Biochemist: What are we starting from?

Structural biologist: The target is a glycosyltransferase from Paenibacillaceae, possibly just one domain of it: MGERLDTSAFFSISDVVVGTGRVALEAMSCKRPVIAIGAKGIFGIVKPDNFKLAWRYYFGDHRAKETLEISKIENLILTALRSKKSSKNWGEAGREFVKKQFNISGIVDKLLSLYQSFI

The starting design is a 70-residue minibinder: RRRFHRRIALAIPPAGGDPNYPSGFAELELDDDDDDDDDDQVINFEYEDEDGNPVVFTFRFSAAQLAPLQ

Modelled complex:
Amino acid sequence: MGERLDTSAFFSISDVVVGTGRVALEAMSCKRPVIAIGAKGIFGIVKPDNFKLAWRYYFGDHRAKETLEISKIENLILTALRSKKSSKNWGEAGREFVKKQFNISGIVDKLLSLYQSFI
Amino acid sequence: RRRFHRRIALAIPPAGGDPNYPSGFAELELDDDDDDDDDDQVINFEYEDEDGNPVVFTFRFSAAQLAPLQ
């Protein structure tokens, strides 16, 4: 591989991203709909009604709902692509979810820093 | 003659875990000028697993499956 491109550039031109863990988070940060598939198998399409579970399963990296099968992945891809308006909403909501998670982490870091200043 | 595409970024690790980097980028063609509208579209997606072995996923979509995307 000669020259490496920024992964956000790949996601920004994608209609759907298939991946797990950090890939899923980066794709959501780019407002891309995600089909979460990882080391443990298939989690599924990441959408508002499952964001907390997807986060807990780390988008299929730690836990999955289904075993890996090509036909299941094909069906998830078709579902996400056919549902253009829903996929746009899933991507927008996904970015807001990720922003909220990072904001919570920043608040915790600030609190830890404040406690350390008392020690 | 290509009028429309869908782009899929793929980073599917094998069972047992691995690099979270996208290893492929695939494009579906939705408005082909080919006279045979029944042609399947095939996406080959390849990456290396954590042991350095190539892994290939092949996705197949029929024209009937793709028609609603237009």

Every structure and every change in binding here is computed, not measured.

Biochemist: How does the binder sit?

Structural biologist: Its first strand pairs with a target strand, with backbone hydrogen bonds from R7, A9 and A11 to the target's D15, V16 and V18. Binder residues F57, F59 and F61, on the fourth strand, lie against the target helix carrying I70, E74 and I77.

Biochemist: The binder's loop residue N20 rests against target R22. What happens to affinity with N20D?

Structural biologist: Predicted affinity holds steady. D20 forms a salt bridge with R22, but the cost of stripping water from the charges may cancel the gain. The starting sequence remains the working design.

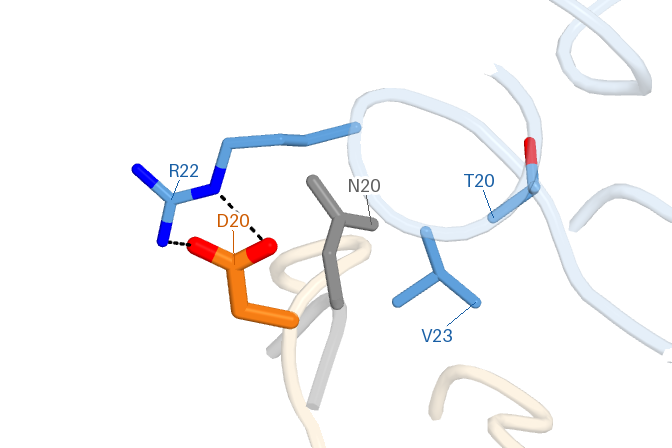
N20D near target T20, R22 and V23, with the old side chain gray, the new one orange and the target's residues blue. Here and below, any dashes link polar atoms that lie close in one sampled model; the text follows the consensus of the predictions, so the two can differ.

Biochemist: Now pair N20D with E27I, on the second strand, where E27 has no steady target contact. Does that hurt binding?

Structural biologist: No, it's predicted to help, and both mutations enter the working design. The pose shifts: I27 meets target F10, while D20 hydrogen-bonds to target Y58 and the R22 backbone. Binder Q65 loses its hydrogen bond to target R82. A hydrophobic side chain plausibly suits F10, but E27I never appears alone, so the credit goes to the pair.

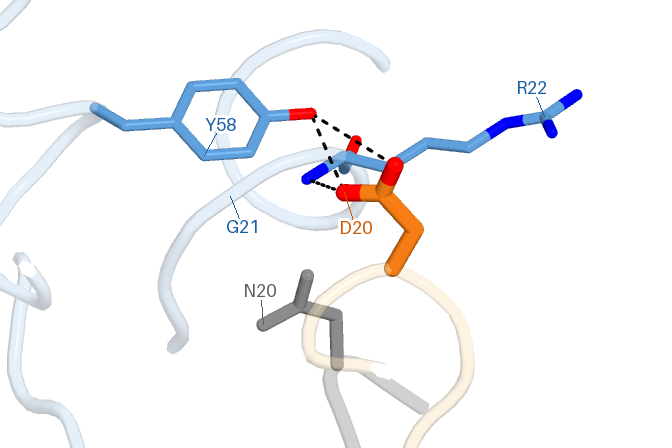
N20D with target G21, R22 and Y58, the old binder laid onto the new pose.

Biochemist: Binder A9 touches target V17 and makes backbone bonds to V16 and V18. What's the verdict on A9R?

Structural biologist: Unfavourable, with weaker predicted binding. The strand slips by two residues, so R9 takes over the contacts R7 had with target I13, D15 and V16, and binder R6 loses D15 and L81. Probably the original site can't accommodate a long, charged side chain.

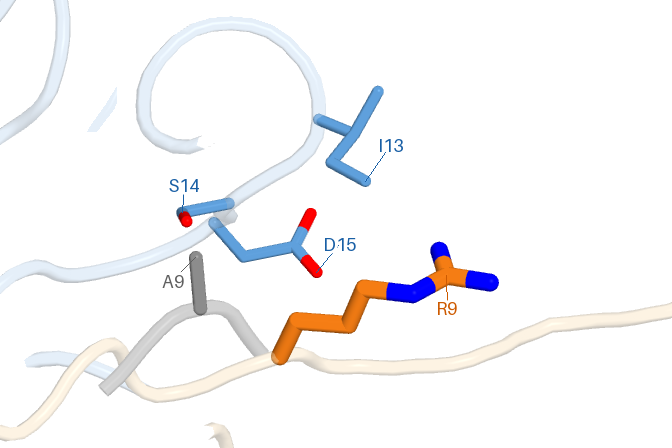
A9R with target I13, S14 and D15, the old binder laid onto the new pose.

Biochemist: A15 sits in a binder loop with no steady target contact. What does A15P do to affinity?

Structural biologist: It stays about level in the prediction, so we keep alanine. P15 just grazes target A39, and binder I12 picks up V18. The loop seems to tolerate proline's rigidity without profiting from it.

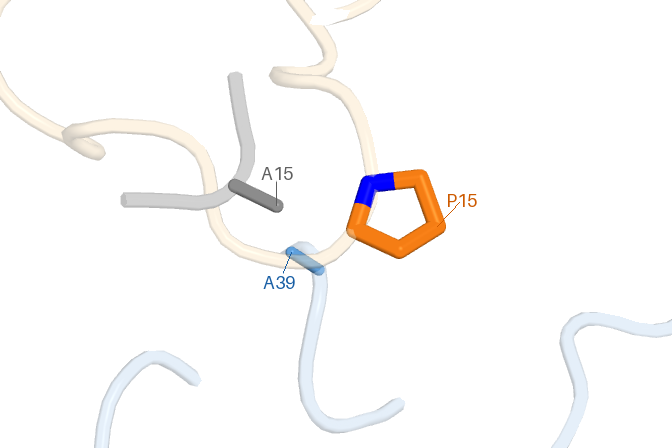
A15P beside target A39.

Biochemist: On the first strand, binder I8 nestles against target V16, I77 and L81. Does I8R hurt?

Structural biologist: Yes, predicted binding is far weaker. The variant can't be placed on the target with confidence, so there are no new contacts to read. I infer that arginine would bury a charge among those three hydrophobic side chains.

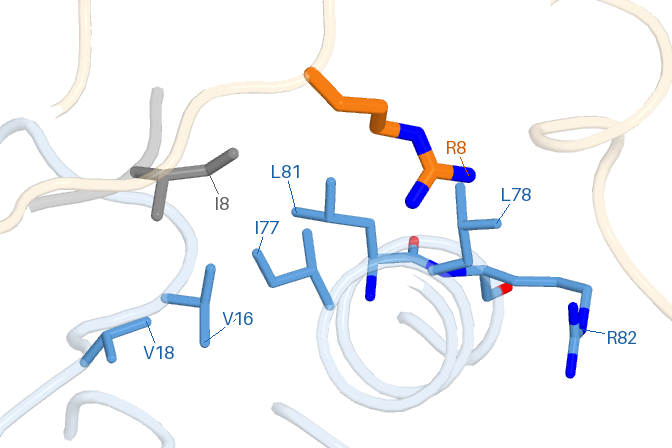
I8R among target V16, V18, I77 and L81, the variant laid onto the earlier design's pose.

Biochemist: Binder F61 covers target E74, I77 and L78, and P68, in the binder's helix, meets R82. What's the verdict on F61L with P68L?

Structural biologist: Unfavourable: modelled binding weakens. L61 keeps only L78, and L68 merely brushes R82. Leucine may cover the target helix less well than a ring does, but replacing the proline could also matter.

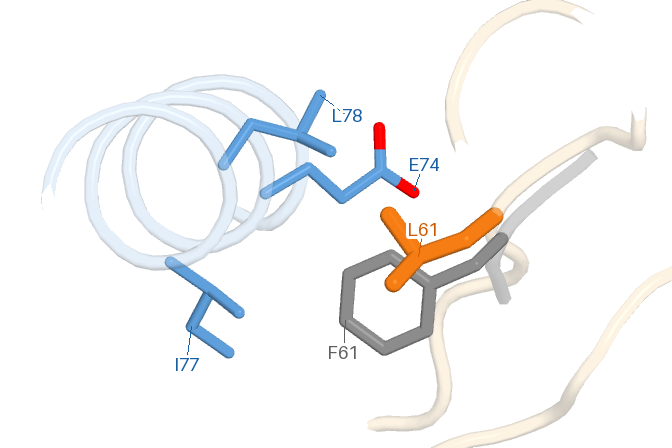
F61L with target E74, I77 and L78.

Biochemist: Back to binder A9, beside target V17. What happens to affinity with A9K?

Structural biologist: Predicted affinity falls sharply. The strand slips as it did with arginine, leaving K9 bonded through its backbone to target D15 and V16, while binder R6 and R7 lose contacts. Again, a long positive side chain seems incompatible with the original pairing.

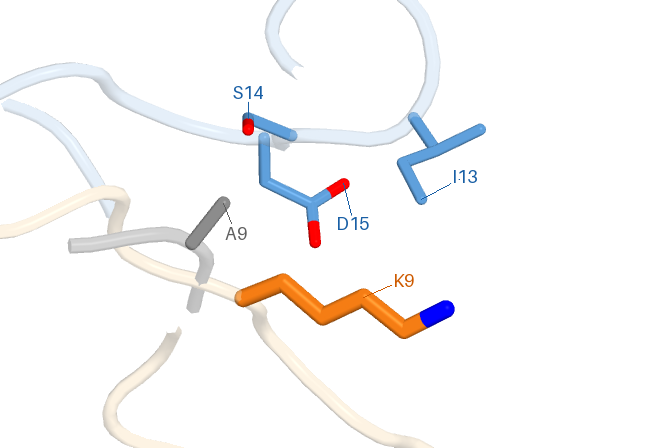
A9K with target I13, S14 and D15, the old binder laid onto the new pose.

Biochemist: Binder D32, on the second strand, has no steady contact with the target. Does D32R hurt binding?

Structural biologist: No, the prediction improves, and D32R joins the working design. R32 has no steady contact either, so the interface doesn't explain it. It sits in a long run of aspartates and might ease repulsion within the binder, but that's a guess.

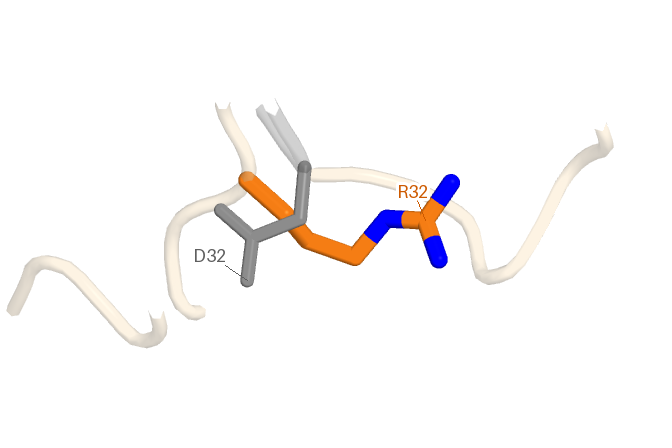
D32R, with no target residue close enough to be drawn.

Biochemist: Binder R6 touches target D15 and L81, near the like-charged K84, and I8 contacts V16, I77 and L81. Your verdict on R6E with I8L?

Structural biologist: Strongly unfavourable, with much weaker binding expected. E6 gains a salt bridge to K84 but puts a negative charge beside D15, and L8 loses L81. Either the repulsion or the altered shape could be responsible; this variant can't separate them.

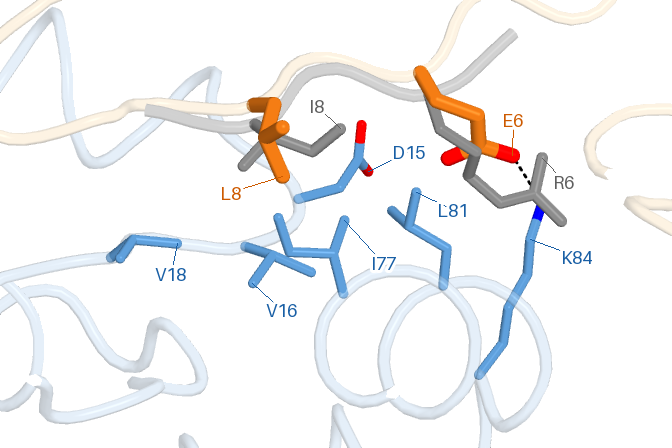
I8L and R6E with target D15, V16, I77, L81 and K84.

Biochemist: Take binder A9 again, with its V17 contact and backbone bonds. What happens to affinity with A9I?

Structural biologist: Computed affinity holds steady, so alanine stays. I9 preserves the bonds to target V16 and V18 and touches F10, F11, S14 and V17. Elsewhere, binder F25 gains target V23 and binder P13 loses T20. Isoleucine suits strands and fits here, which suggests that the trouble with arginine and lysine is charge or length.

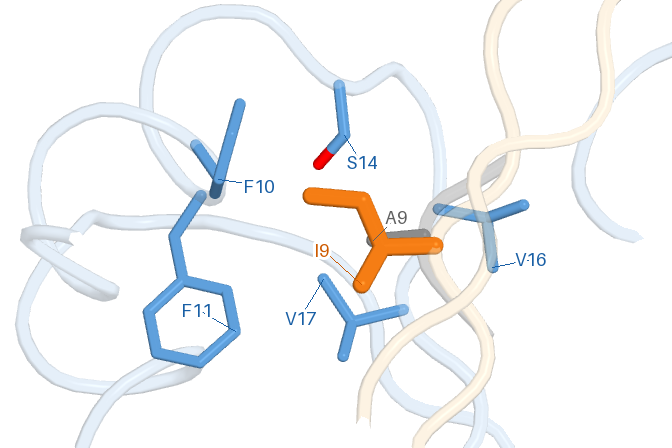
A9I with target F10, F11, S14, V16 and V17.

Biochemist: On the fourth strand, binder R60 hydrogen-bonds through its backbone to target E74. Does R60L hurt?

Structural biologist: No, predicted binding is essentially unchanged, and we keep arginine. L60 makes the same bond, presumably because it needs no particular side chain. Binder Y21 gains target R22, and the same F25 gain and P13 loss appear.

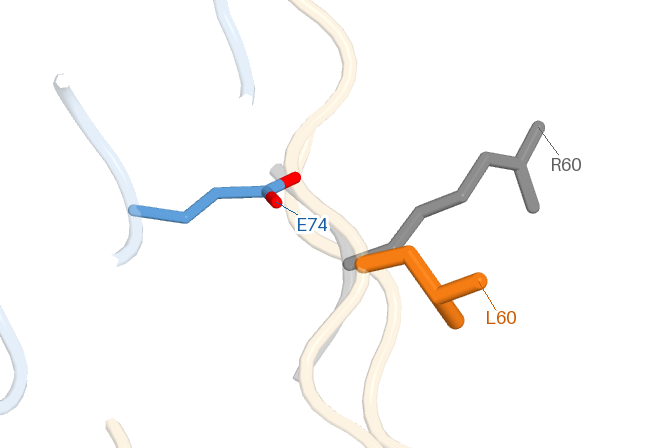
R60L beside target E74.

Biochemist: With D32R now present, binder A9 still lies against target V17. What's the verdict on A9R in this background?

Structural biologist: Very unfavourable: predicted binding is far weaker, and this time no reliable placement emerges. That fits the idea that arginine here disrupts the strand pairing.

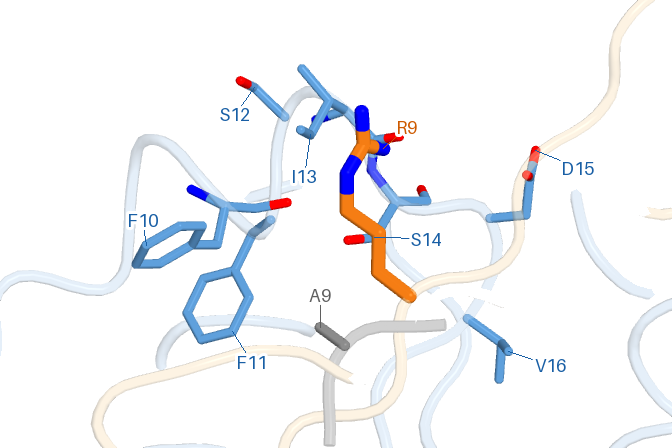
A9R near target F10, F11, S14 and V16, the variant laid onto the earlier design's pose.

Biochemist: Binder I27 leans on target F10. How does affinity respond to I27V?

Structural biologist: It's predicted to stay about the same, and I27 remains. Valine still reaches F10, so the smaller branched side chain seems sufficient. Once more, binder F25 gains V23 and P13 loses T20.

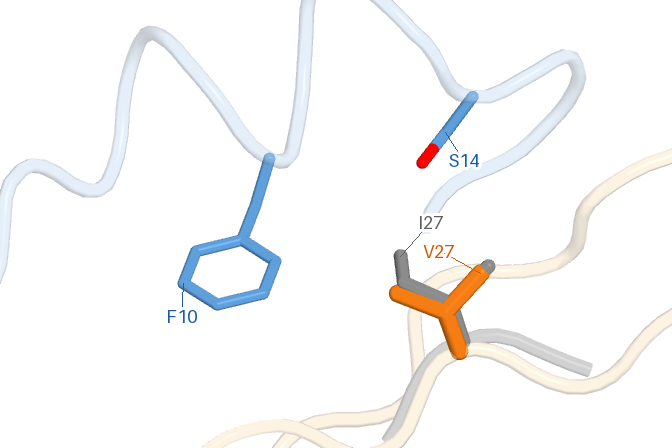
I27V with target F10 and S14.

Biochemist: The binder's loop residue P19 skims target T20, G21 and R22, while F59 lies on I70, I73 and E74. Does P19A with F59I hurt binding?

Structural biologist: Yes, it hurts in the prediction. A19 has no steady contact, though I59 keeps all three partners. Other contacts rearrange: binder Y21 gains target R22 and E26, but R7 loses I13 and I8 loses I77. A looser loop or the missing ring could be the cause, and neither is isolated.

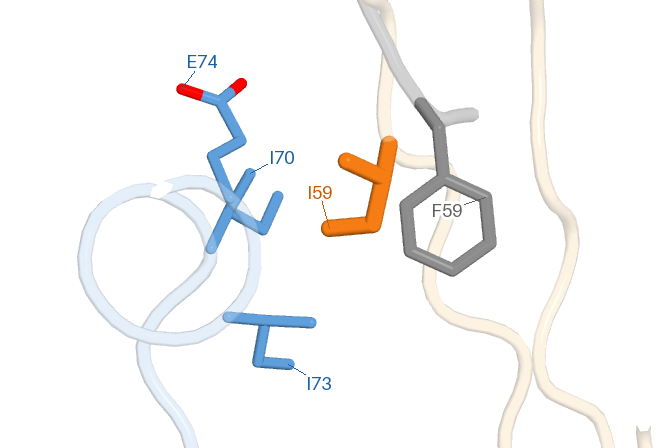
F59I with target I70, I73 and E74.

Biochemist: Binder P13, in the loop after the first strand, touches target T20. What's the verdict on P13V?

Structural biologist: Unfavourable, with reduced predicted binding. V13 has no steady target contact. But the T20 contact also disappears in neutral variants, so its loss is a poor explanation. Proline may instead help hold the loop's shape.

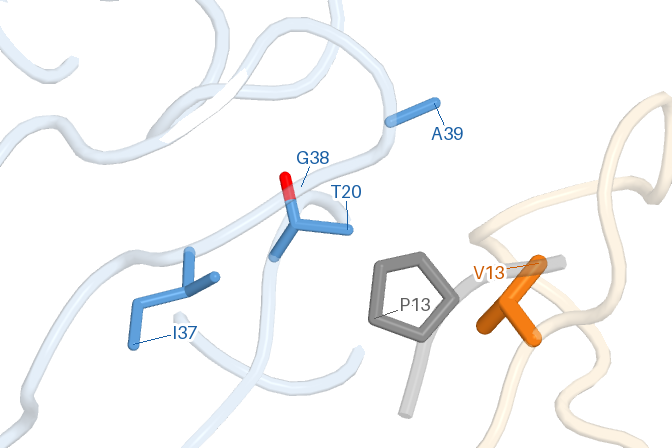
P13V near target T20, I37, G38 and A39.

Biochemist: On the fourth strand, binder F57 sits against target L68 and I70. What happens to affinity with F57W?

Structural biologist: Predicted affinity rises, and F57W enters the working design. W57 keeps both partners and adds I73, so the larger ring probably covers more of this hydrophobic patch. Binder P19 also gains target D61 and F25 gains V23, while P13 loses T20.

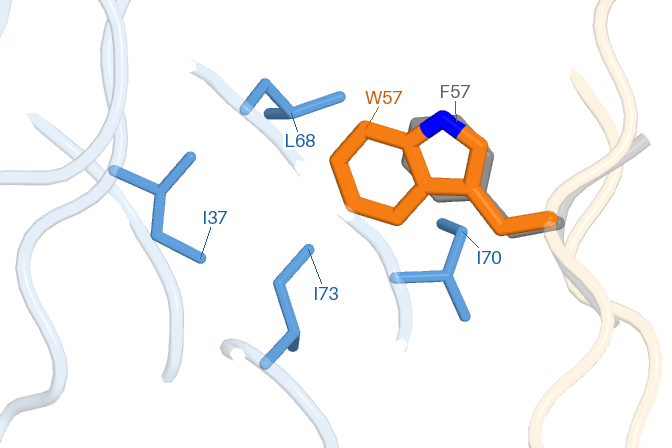
F57W with target I37, L68, I70 and I73.

Biochemist: Which design comes out best overall?

Structural biologist: The one carrying N20D, E27I, D32R and F57W: RRRFHRRIALAIPPAGGDPDYPSGFAILELDRDDDDDDDDQVINFEYEDEDGNPVVWTFRFSAAQLAPLQ

Its predicted binding is far better than the starting design's, and its interface is modelled with confidence.

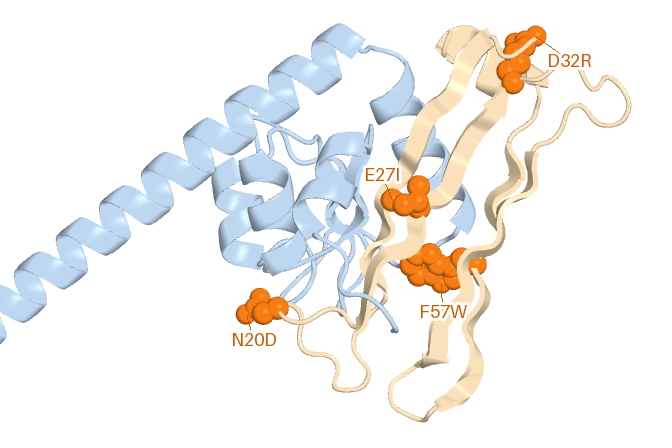
The whole final complex, with the target pale blue, the binder pale orange and the side chains that differ from the start as orange spheres.

Biochemist: So what does this target want from a binder?

Structural biologist: The predictions favour a strand paired in register with target D15 to V18, with hydrophobic side chains on either side. Binder position 8 suits isoleucine, against target V16 and I77, and position 9 takes alanine or isoleucine. Along the target's helix, they favour tryptophan at binder 57 and keeping the phenylalanines at 59 and 61, though those two are only replaced alongside other mutations. Isoleucine or valine at 27 serves target F10, in combination with D20 bonding to R22 and Y58. Proline at 13 and arginine at 32 are preferred for less clear reasons, while 15 and 60 tolerate a substitution.

They argue against arginine at binder 8, arginine or lysine at 9, and R6E combined with I8L. A new salt bridge alone is no reason to expect tighter binding here.